# Nanobody substitutions against a DUF4143 domain

The target is a DUF4143 domain-containing protein from Pseudomonadota: MEVDFVLESTDRQLIGIEVKAAATVTHDDFRGLKKLQTLTGKRFVSGIVLHDGDQALPFGEGLWAVPFAML

The starting nanobody, numbered sequentially along its chain, is: QVQLVESGGGVVQTGDSLMLSCTVSGHTSSVKIKGWFRQTPRKQREFVAAINTSDGTTIYGNSVKGRFTVSRDNAKNMVYLRMNSLKPEDTAVYFCAVARRATILAFLERKYNYWGQGTQVTVSS

Co-folded model of the target and the binder:
């Protein structure tokens, strides 16, 4: 499962970004980000699901739901 | 106050490599992000890749990750897109664009202040 965008620093650290056109985010929405985390190990810094809701919510170990409106 | 000129487009075969260049001129000290987008006739403009001019952080769209590399030369005010393992679905007009604010949302075209006129890339079967 691929993530929509991958941000990479010059020291090879990674942030994965998924975009969801909905206000509700569940743990299933992080499936691709969790796979990226497993595949990349210590390089993985954070996974973000961007959504249409209004709350930033943690979903465990470096995983966040973040509203588009906050950015 | 910032002008962008793309070059390097052309017609190539599936599996080929190609490098696009973009010269950024004018008030270049204000540019924080340099990016590449592409447009096909039936779709909205698609984000390809971008680089932060200060720290070199890159961001890639899923369809090009692992095949394309964005890089910059700050001394020459240039941004490059090296495209490897080209496929027919990479056929598009490629635009370079720049943003005055650094952001992790560099995949959103609304974050970009100045745009080039584009260069055509065509990948034949």
């Amino acid at each position: 499962m691929e993530v929509d965008f991958v941000l990479e620093s010059t020291d090879r650290q990674l942030i994965g970004i998924e975009v969801k056109a909905a206000a509700t985010v569940t743990h299933d929405d992080f499936r691709g980000l969790k796979k990226l985390q497993t595949l990349t190990g210590k390089r993985f810094v954070s996974g973000i699901v961007l959504h249409d809701g209004d709350q930033a919510l943690p979903f465990g170990e470096g995983l966040w739901a973040v509203p588009f409106a906050m950015l | 106050q910032v002008q962008l000129v793309e070059s390097g487009g052309g017609v190539v075969q599936t599996g080929d490599s190609l490098m696009l260049s973009c010269t950024v001129s004018g008030h270049t000290s204000s540019v924080k992000i340099k990016g590449w987008f592409r447009q096909t006739p039936r779709k909205q403009r698609e984000f390809v890749a971008a680089i932060n001019t200060s720290d070199g952080t890159t961001i890639y769209g899923n369809s090009v990750k692992g095949r394309f590399t964005v890089s910059r030369d700050n001394a020459k005010n240039m941004v490059y897109l090296r495209m490897n393992s080209l496929k027919p679905e990479d056929t598009a007009v490629y635009f370079c664009a720049v943003a005055r604010r650094a952001t992790i949302l560099a995949f959103l075209e609304r974050k970009y202040n100045y745009w080039g006129q584009g260069t055509q890339v065509t990948v034949s079967s």

All structures and binding changes here are computed rather than measured, and reflect how a prediction rates each variant's interface.

## Phe107Met

Q: The binder's Phe107, in CDR3, rests against the target's Phe5, Ile17, Val19 and Leu50. What happens with methionine there?

A: The substitution is predicted to weaken binding, and the variant has no reliable docked position. A flexible chain probably fills this hydrophobic patch less well than a flat ring.

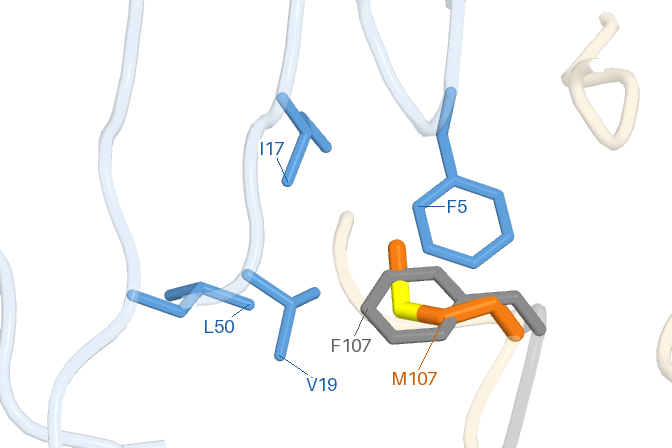
Phe107Met with the target's Phe5, Ile17, Val19 and Leu50; the old side chain is gray, the new one orange and the target's residues blue. These views use one predicted model apiece and draw its polar contacts as dashes; the text follows the consensus of the predictions, so the two can differ.

## Asp55Tyr + Lys111Arg

Q: The binder's Asp55 (CDR2) grazes the target's Thr10, and its Lys111 (CDR3) grazes the target's Leu71. How do tyrosine and arginine fare in their places?

A: The pair brings a large predicted loss. The model cannot place the binder with confidence, and neither substitution can be singled out. The starting design remains the running best.

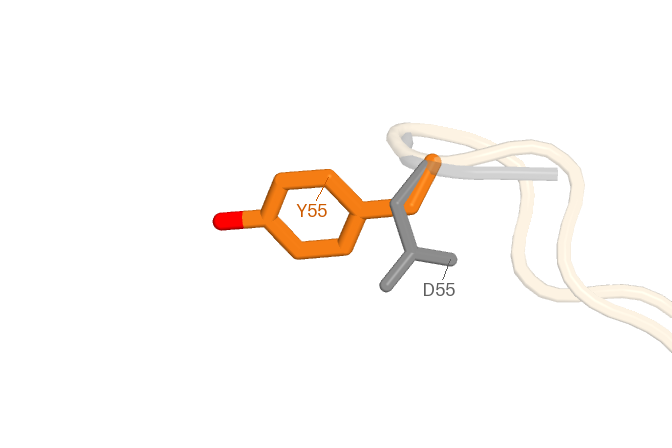
Asp55Tyr, with the variant laid onto the earlier design's pose and no target residue near enough to draw.

## Thr58Val

Q: The binder's Thr58 (CDR2) makes two hydrogen bonds to the backbone of the target's Glu8, one of them through its own backbone. What does swapping its hydroxyl for a methyl do?

A: This variant is predicted to bind better and becomes the running best. Val58 keeps the backbone-to-backbone bond and trades the other for packing against Glu8. Valine's branched shape suits an extended strand, so it may support the pairing while adding nonpolar contact.

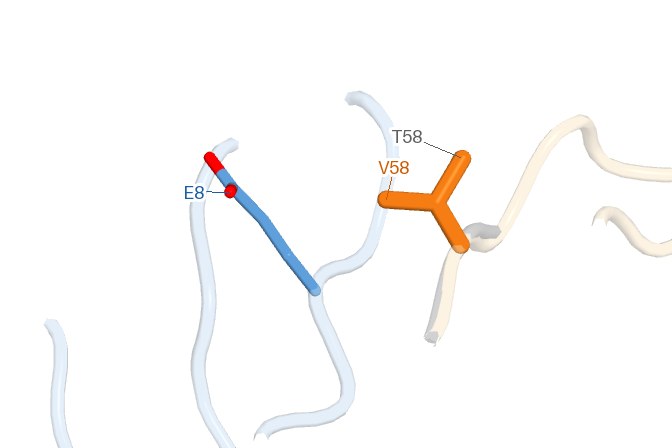
Thr58Val beside the target's Glu8.

## Gly56Glu

Q: The binder's Gly56 (CDR2) lies just within reach of Thr10, in a target loop. What follows from giving it a glutamate side chain?

A: The result is a predicted loss, so glycine stays. Glu56 does pack against Thr10, but CDR2 may need a backbone shape that glycine adopts more easily.

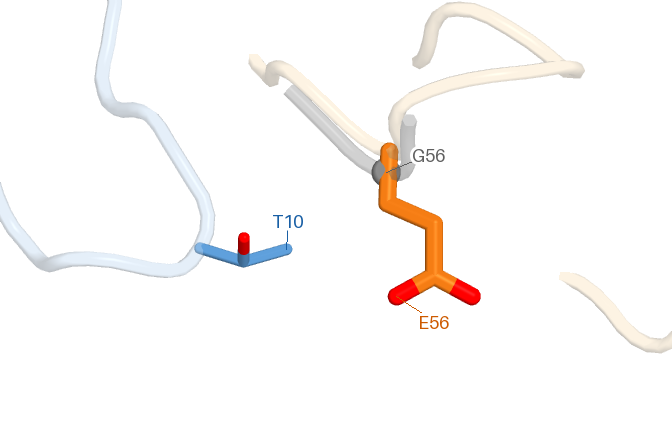
Gly56Glu beside the target's Thr10.

## Phe107Met with Val58

Q: In the running best, the binder's Phe107 still covers the target's Phe5, Ile17, Val19 and Leu50. How does methionine do in this setting?

A: It is predicted to be harmful and is dropped. This time the contacts can be read: Met107 reaches Phe5 and Ile17 but loses Val19 and Leu50, which supports the idea that the ring covers the patch better.

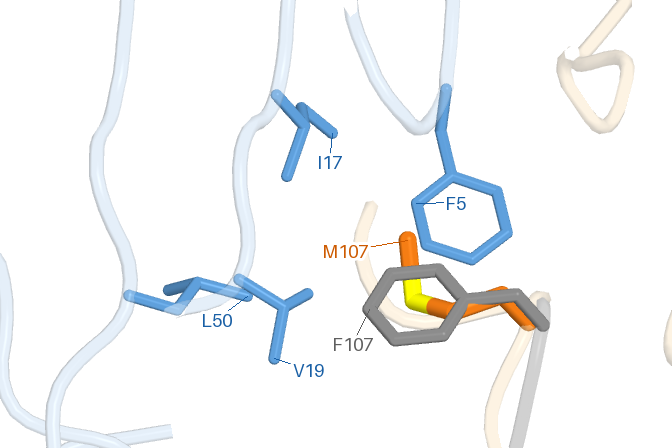
Phe107Met with the target's Phe5, Ile17, Val19 and Leu50.

## Asp55Asn

Q: The binder's Asp55 only skims the target's Thr10. What is the effect of asparagine, similar in size but uncharged?

A: Binding is predicted to weaken sharply, with no dependable pose, so aspartate stays. Its slight target contact does not explain this. The carboxylate may help shape CDR2, which would also fit the loss in the variant carrying Tyr55.

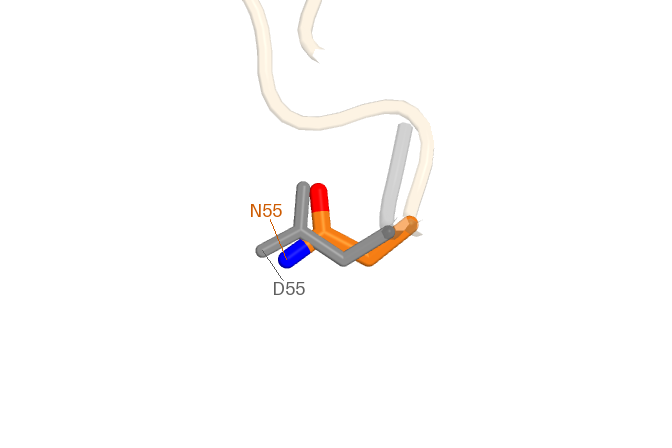
Asp55Asn, with the variant laid onto the earlier design's pose and no target residue near enough to draw.

## Val58Ala + Ile59Thr

Q: In the binder's CDR2, Val58 bonds to and packs against the target's Glu8, while Ile59 lies on the target's Phe5 and Leu7. What if they become alanine and threonine?

A: The variant is predicted to bind far worse and is set aside. No trustworthy complex emerges. Both substitutions remove nonpolar bulk along the target's strand, a plausible cause, though their shares are unknown.

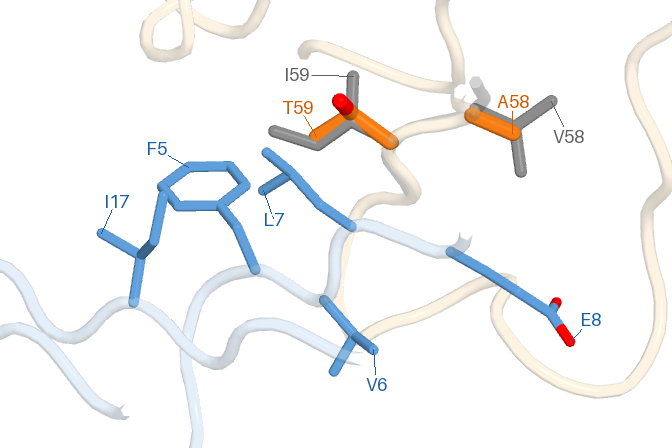
Val58Ala + Ile59Thr with the target's Phe5, Val6, Leu7, Glu8 and Ile17.

## Leu105Phe + Lys111Met

Q: In the binder's CDR3, Leu105 packs against the target's Leu71, which Lys111 merely brushes. What do phenylalanine and methionine bring?

A: They bring a predicted gain, and both enter the running best. Phe105 spans the target's Ile17, Ile48, Leu50 and Leu71, and Met111 packs on Leu71. The binder's Arg110 gains a hydrogen bond to the backbone of the target's Phe68, while its Phe107 loses the target's Val19. Fuller coverage of the hydrophobic surface probably helps, but the credit belongs to the pair.

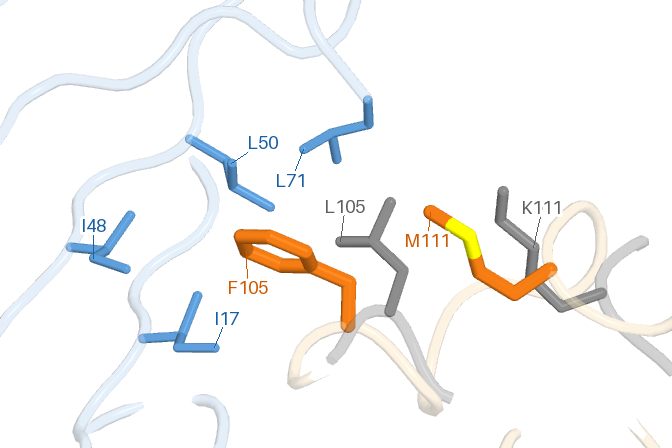
Leu105Phe + Lys111Met with the target's Ile17, Ile48, Leu50 and Leu71.

## Met111Phe

Q: The binder's Met111 now sits against the target's Leu71. How does an aromatic ring compare?

A: Phenylalanine is predicted to strengthen binding and joins the running best. Yet Phe111 hardly touches Leu71, and the binder's Ile59 loses contact with the target's Phe5, so the contacts do not account for the gain. The ring might steady CDR3 itself.

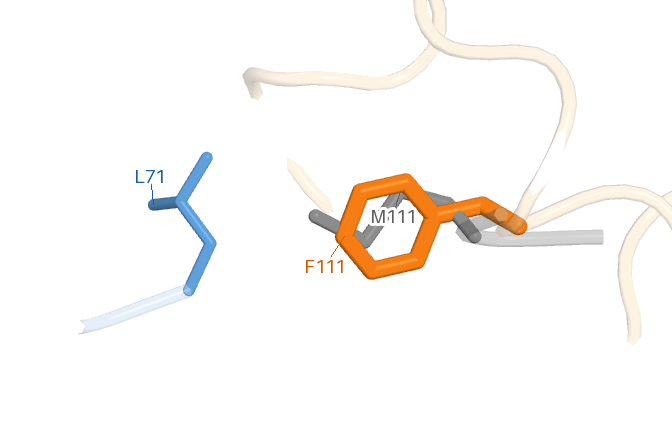
Met111Phe beside the target's Leu71.

## Phe107Gly + Arg110Lys

Q: The binder's Phe107 packs against the target's Phe5, Ile17 and Leu50. Its CDR3 neighbor Arg110 has only glancing contact with the target's Phe68 and Leu71 in the running best. What happens with glycine and lysine, respectively?

A: A large predicted loss rules the pair out. Gly107 makes no lasting target contact, while Lys110 forms salt bridges with the target's Asp4 and Glu18. The binder's Leu108 picks up the target's Phe5, and its Val58 stops packing on the target's Glu8. The salt bridges probably cannot repay the missing ring, although neither substitution is isolated.

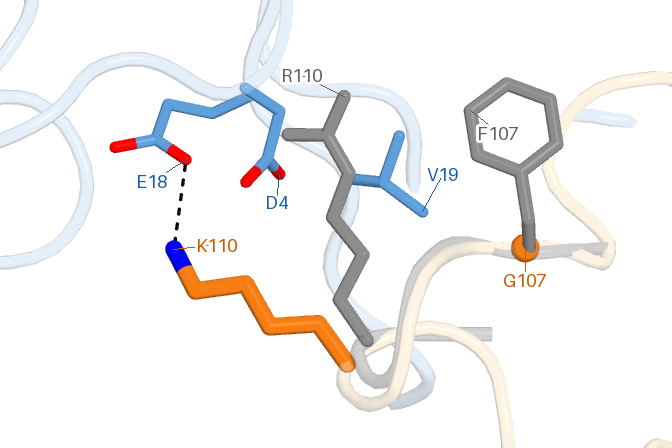
Phe107Gly + Arg110Lys with the target's Asp4, Glu18 and Val19, the old binder laid onto the new pose.

## Val58Tyr + Ile104Arg

Q: The binder's Val58 pairs with and packs against the target's Glu8, and its Ile104 (CDR3) lies on the target's Leu7. How do tyrosine and arginine perform there?

A: Together they are predicted to be harmful, and neither is kept. Tyr58 retains valine's contacts and adds a hydrogen bond to Glu8, and Arg104 still packs on Leu7. The binder's Ile59 regains the target's Phe5.

The binder's framework, however, loses the backbone pairing of Tyr60 and Asn62 with the target's Val6 and Asp4, along with the packing of its Lys65 on Val6. Asn62 instead forms other hydrogen bonds to the target's backbone at Val3 and Asp4. The disturbed pairing may explain the loss, and either substitution could be responsible.

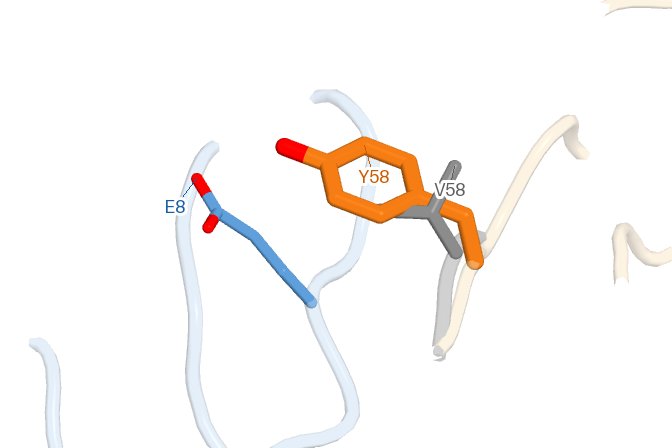
Val58Tyr beside the target's Glu8.

## Phe111Pro

Q: The binder's Phe111 makes only light contact with the target's Leu71. What does proline do here?

A: Proline is predicted to weaken binding greatly and is discarded. Pro111 has no stable target contact. The binder's Tyr60 and Asn62 lose their backbone pairing, and its Lys65 leaves the target's Val6. New contacts appear, from the binder's Asp55, Ile59 and Asn62 to the target's Thr10, Phe5 and Asp4, respectively. Proline's constrained backbone may reshape CDR3 and shift how the whole binder sits.

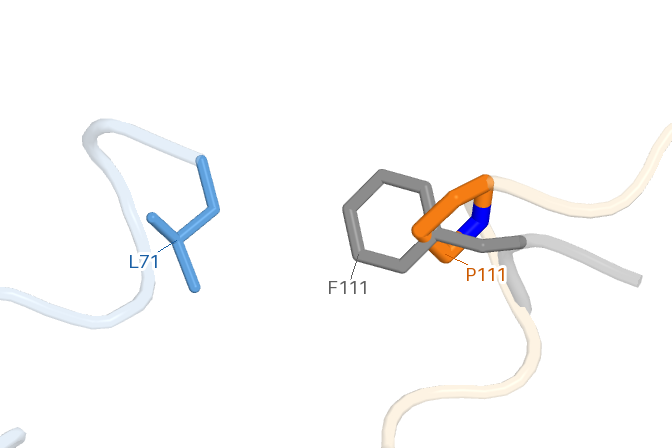
Phe111Pro beside the target's Leu71.

## Thr57Gly

Q: The binder's Thr57 (CDR2) nestles against the target's Leu7 and Ser9. What follows from removing its side chain?

A: The variant is predicted to bind much worse, so threonine stays. Gly57 only skims the target's Leu7, Glu8 and Ser9. The binder's Val58 no longer packs on Glu8, and its Tyr60 and Asn62 lose their backbone pairing. Asn62 makes a different bond to the target's Asp4, while the binder's Ile59 and Ile104 pick up the target's Phe5 and Ile15. Threonine likely both supplies packing and keeps this segment extended.

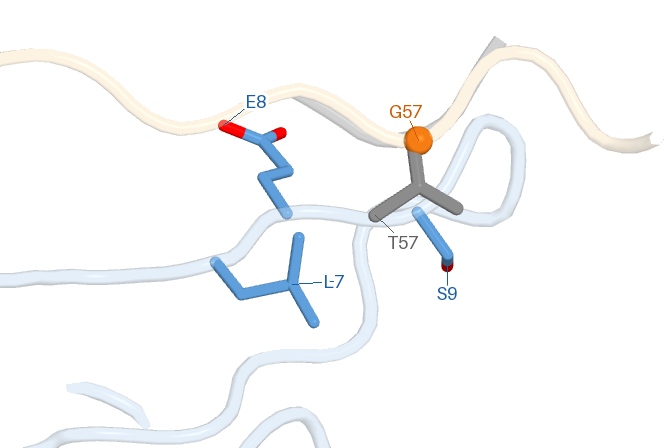
Thr57Gly with the target's Leu7, Glu8 and Ser9.

## Thr57Phe + Phe107Ile

Q: The binder's Thr57 touches the target's Leu7 and Ser9, and its Phe107 touches the target's Phe5, Ile17 and Leu50. What if position 57 takes phenylalanine and position 107 isoleucine?

A: The predicted loss is large, the docking is uncertain, and the running best stands. A ring may crowd position 57, or isoleucine may cover too little at 107. This variant cannot separate the two.

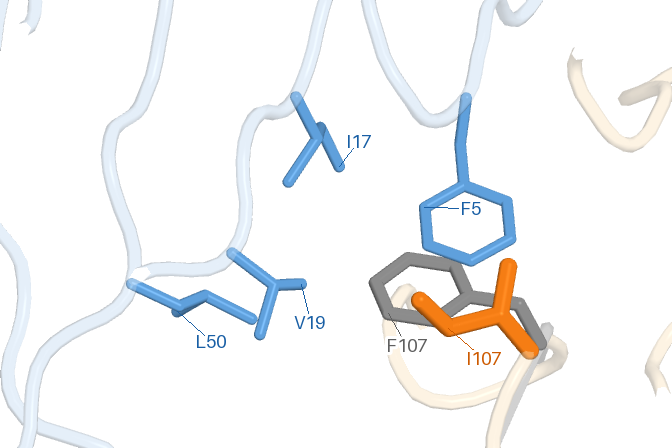
Phe107Ile with the target's Phe5, Ile17, Val19 and Leu50, the variant laid onto the earlier design's pose.

## Val58Ala + Ile59Val

Q: The binder's Val58 holds the target's Glu8, and its Ile59 now packs only on the target's Leu7. How do alanine and valine fare?

A: The pair is predicted to be very harmful and is not carried forward. Again there is no convincing pose, even though position 59 stays hydrophobic. Ala58 is common to this variant and the one with Thr59, making it a suspect, but both also shrink Ile59.

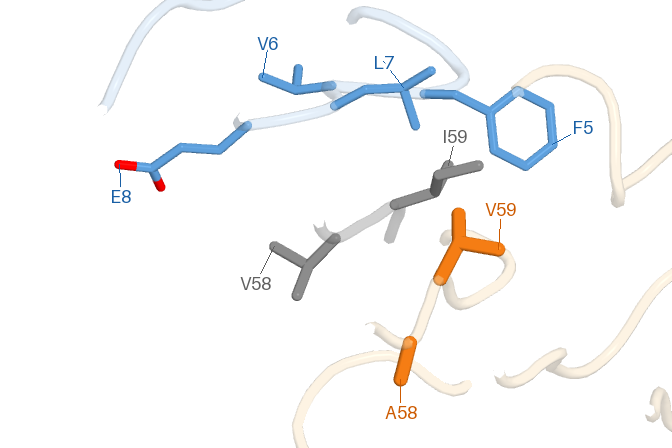
Val58Ala + Ile59Val with the target's Phe5, Val6, Leu7 and Glu8.

## Gly56Trp

Q: The binder's Gly56 lightly touches the target's Glu8 and Thr10. What does tryptophan do in its place?

A: It gives a predicted loss, and glycine remains. Trp56 packs against Thr10, and the binder's Asn62 gains a hydrogen bond to the target's Glu2. Since both an acidic and an aromatic side chain do worse here, glycine's small size or backbone freedom probably matters more than contact with Thr10.

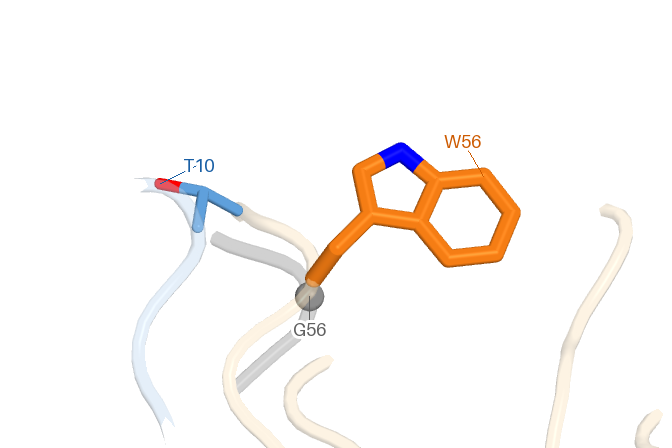
Gly56Trp beside the target's Thr10.

## The overall best design

The best design carries Thr58Val + Leu105Phe + Lys111Phe. It has a confidently modelled interface and is predicted to bind far better than the start.

Its sequence is: QVQLVESGGGVVQTGDSLMLSCTVSGHTSSVKIKGWFRQTPRKQREFVAAINTSDGTVIYGNSVKGRFTVSRDNAKNMVYLRMNSLKPEDTAVYFCAVARRATIFAFLERFYNYWGQGTQVTVSS

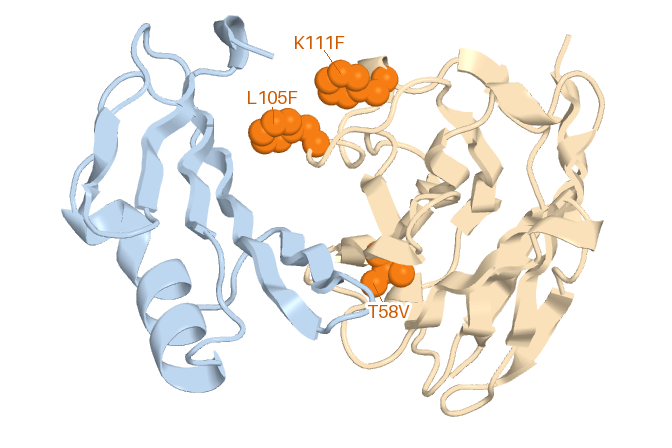
The whole final complex, with the target pale blue, the binder pale orange and side chains that differ from the start as orange spheres.

## What this target wants from a binder

The predictions favor a binder that runs alongside the target's strand, with backbone hydrogen bonds from binder positions 58, 60 and 62 to the target's Glu8, Val6 and Asp4. Compact, branched side chains suit this stretch of the binder: threonine at 57, valine at 58 and isoleucine at 59. Nearby, the binder's Phe47, Lys65 and Ile104 pack on the target's Phe5, Val6 and Leu7, respectively.

They also favor aromatic rings at binder positions 105 and 107 over the target's hydrophobic patch of Phe5, Ile17, Ile48, Leu50 and Leu71, though Phe105 arrives only as part of a pair. The binder's Leu108 adds contact with Phe68 in a target helix. Phenylalanine is preferred at binder position 111, and Asp55 and Gly56 are best kept, although all three hardly touch the target.

The predictions argue against replacing the binder's Phe107, stripping side-chain bulk from positions 57 to 59, or putting proline at 111. New polar contacts are not expected to pay when they come at the cost of backbone pairing or hydrophobic coverage.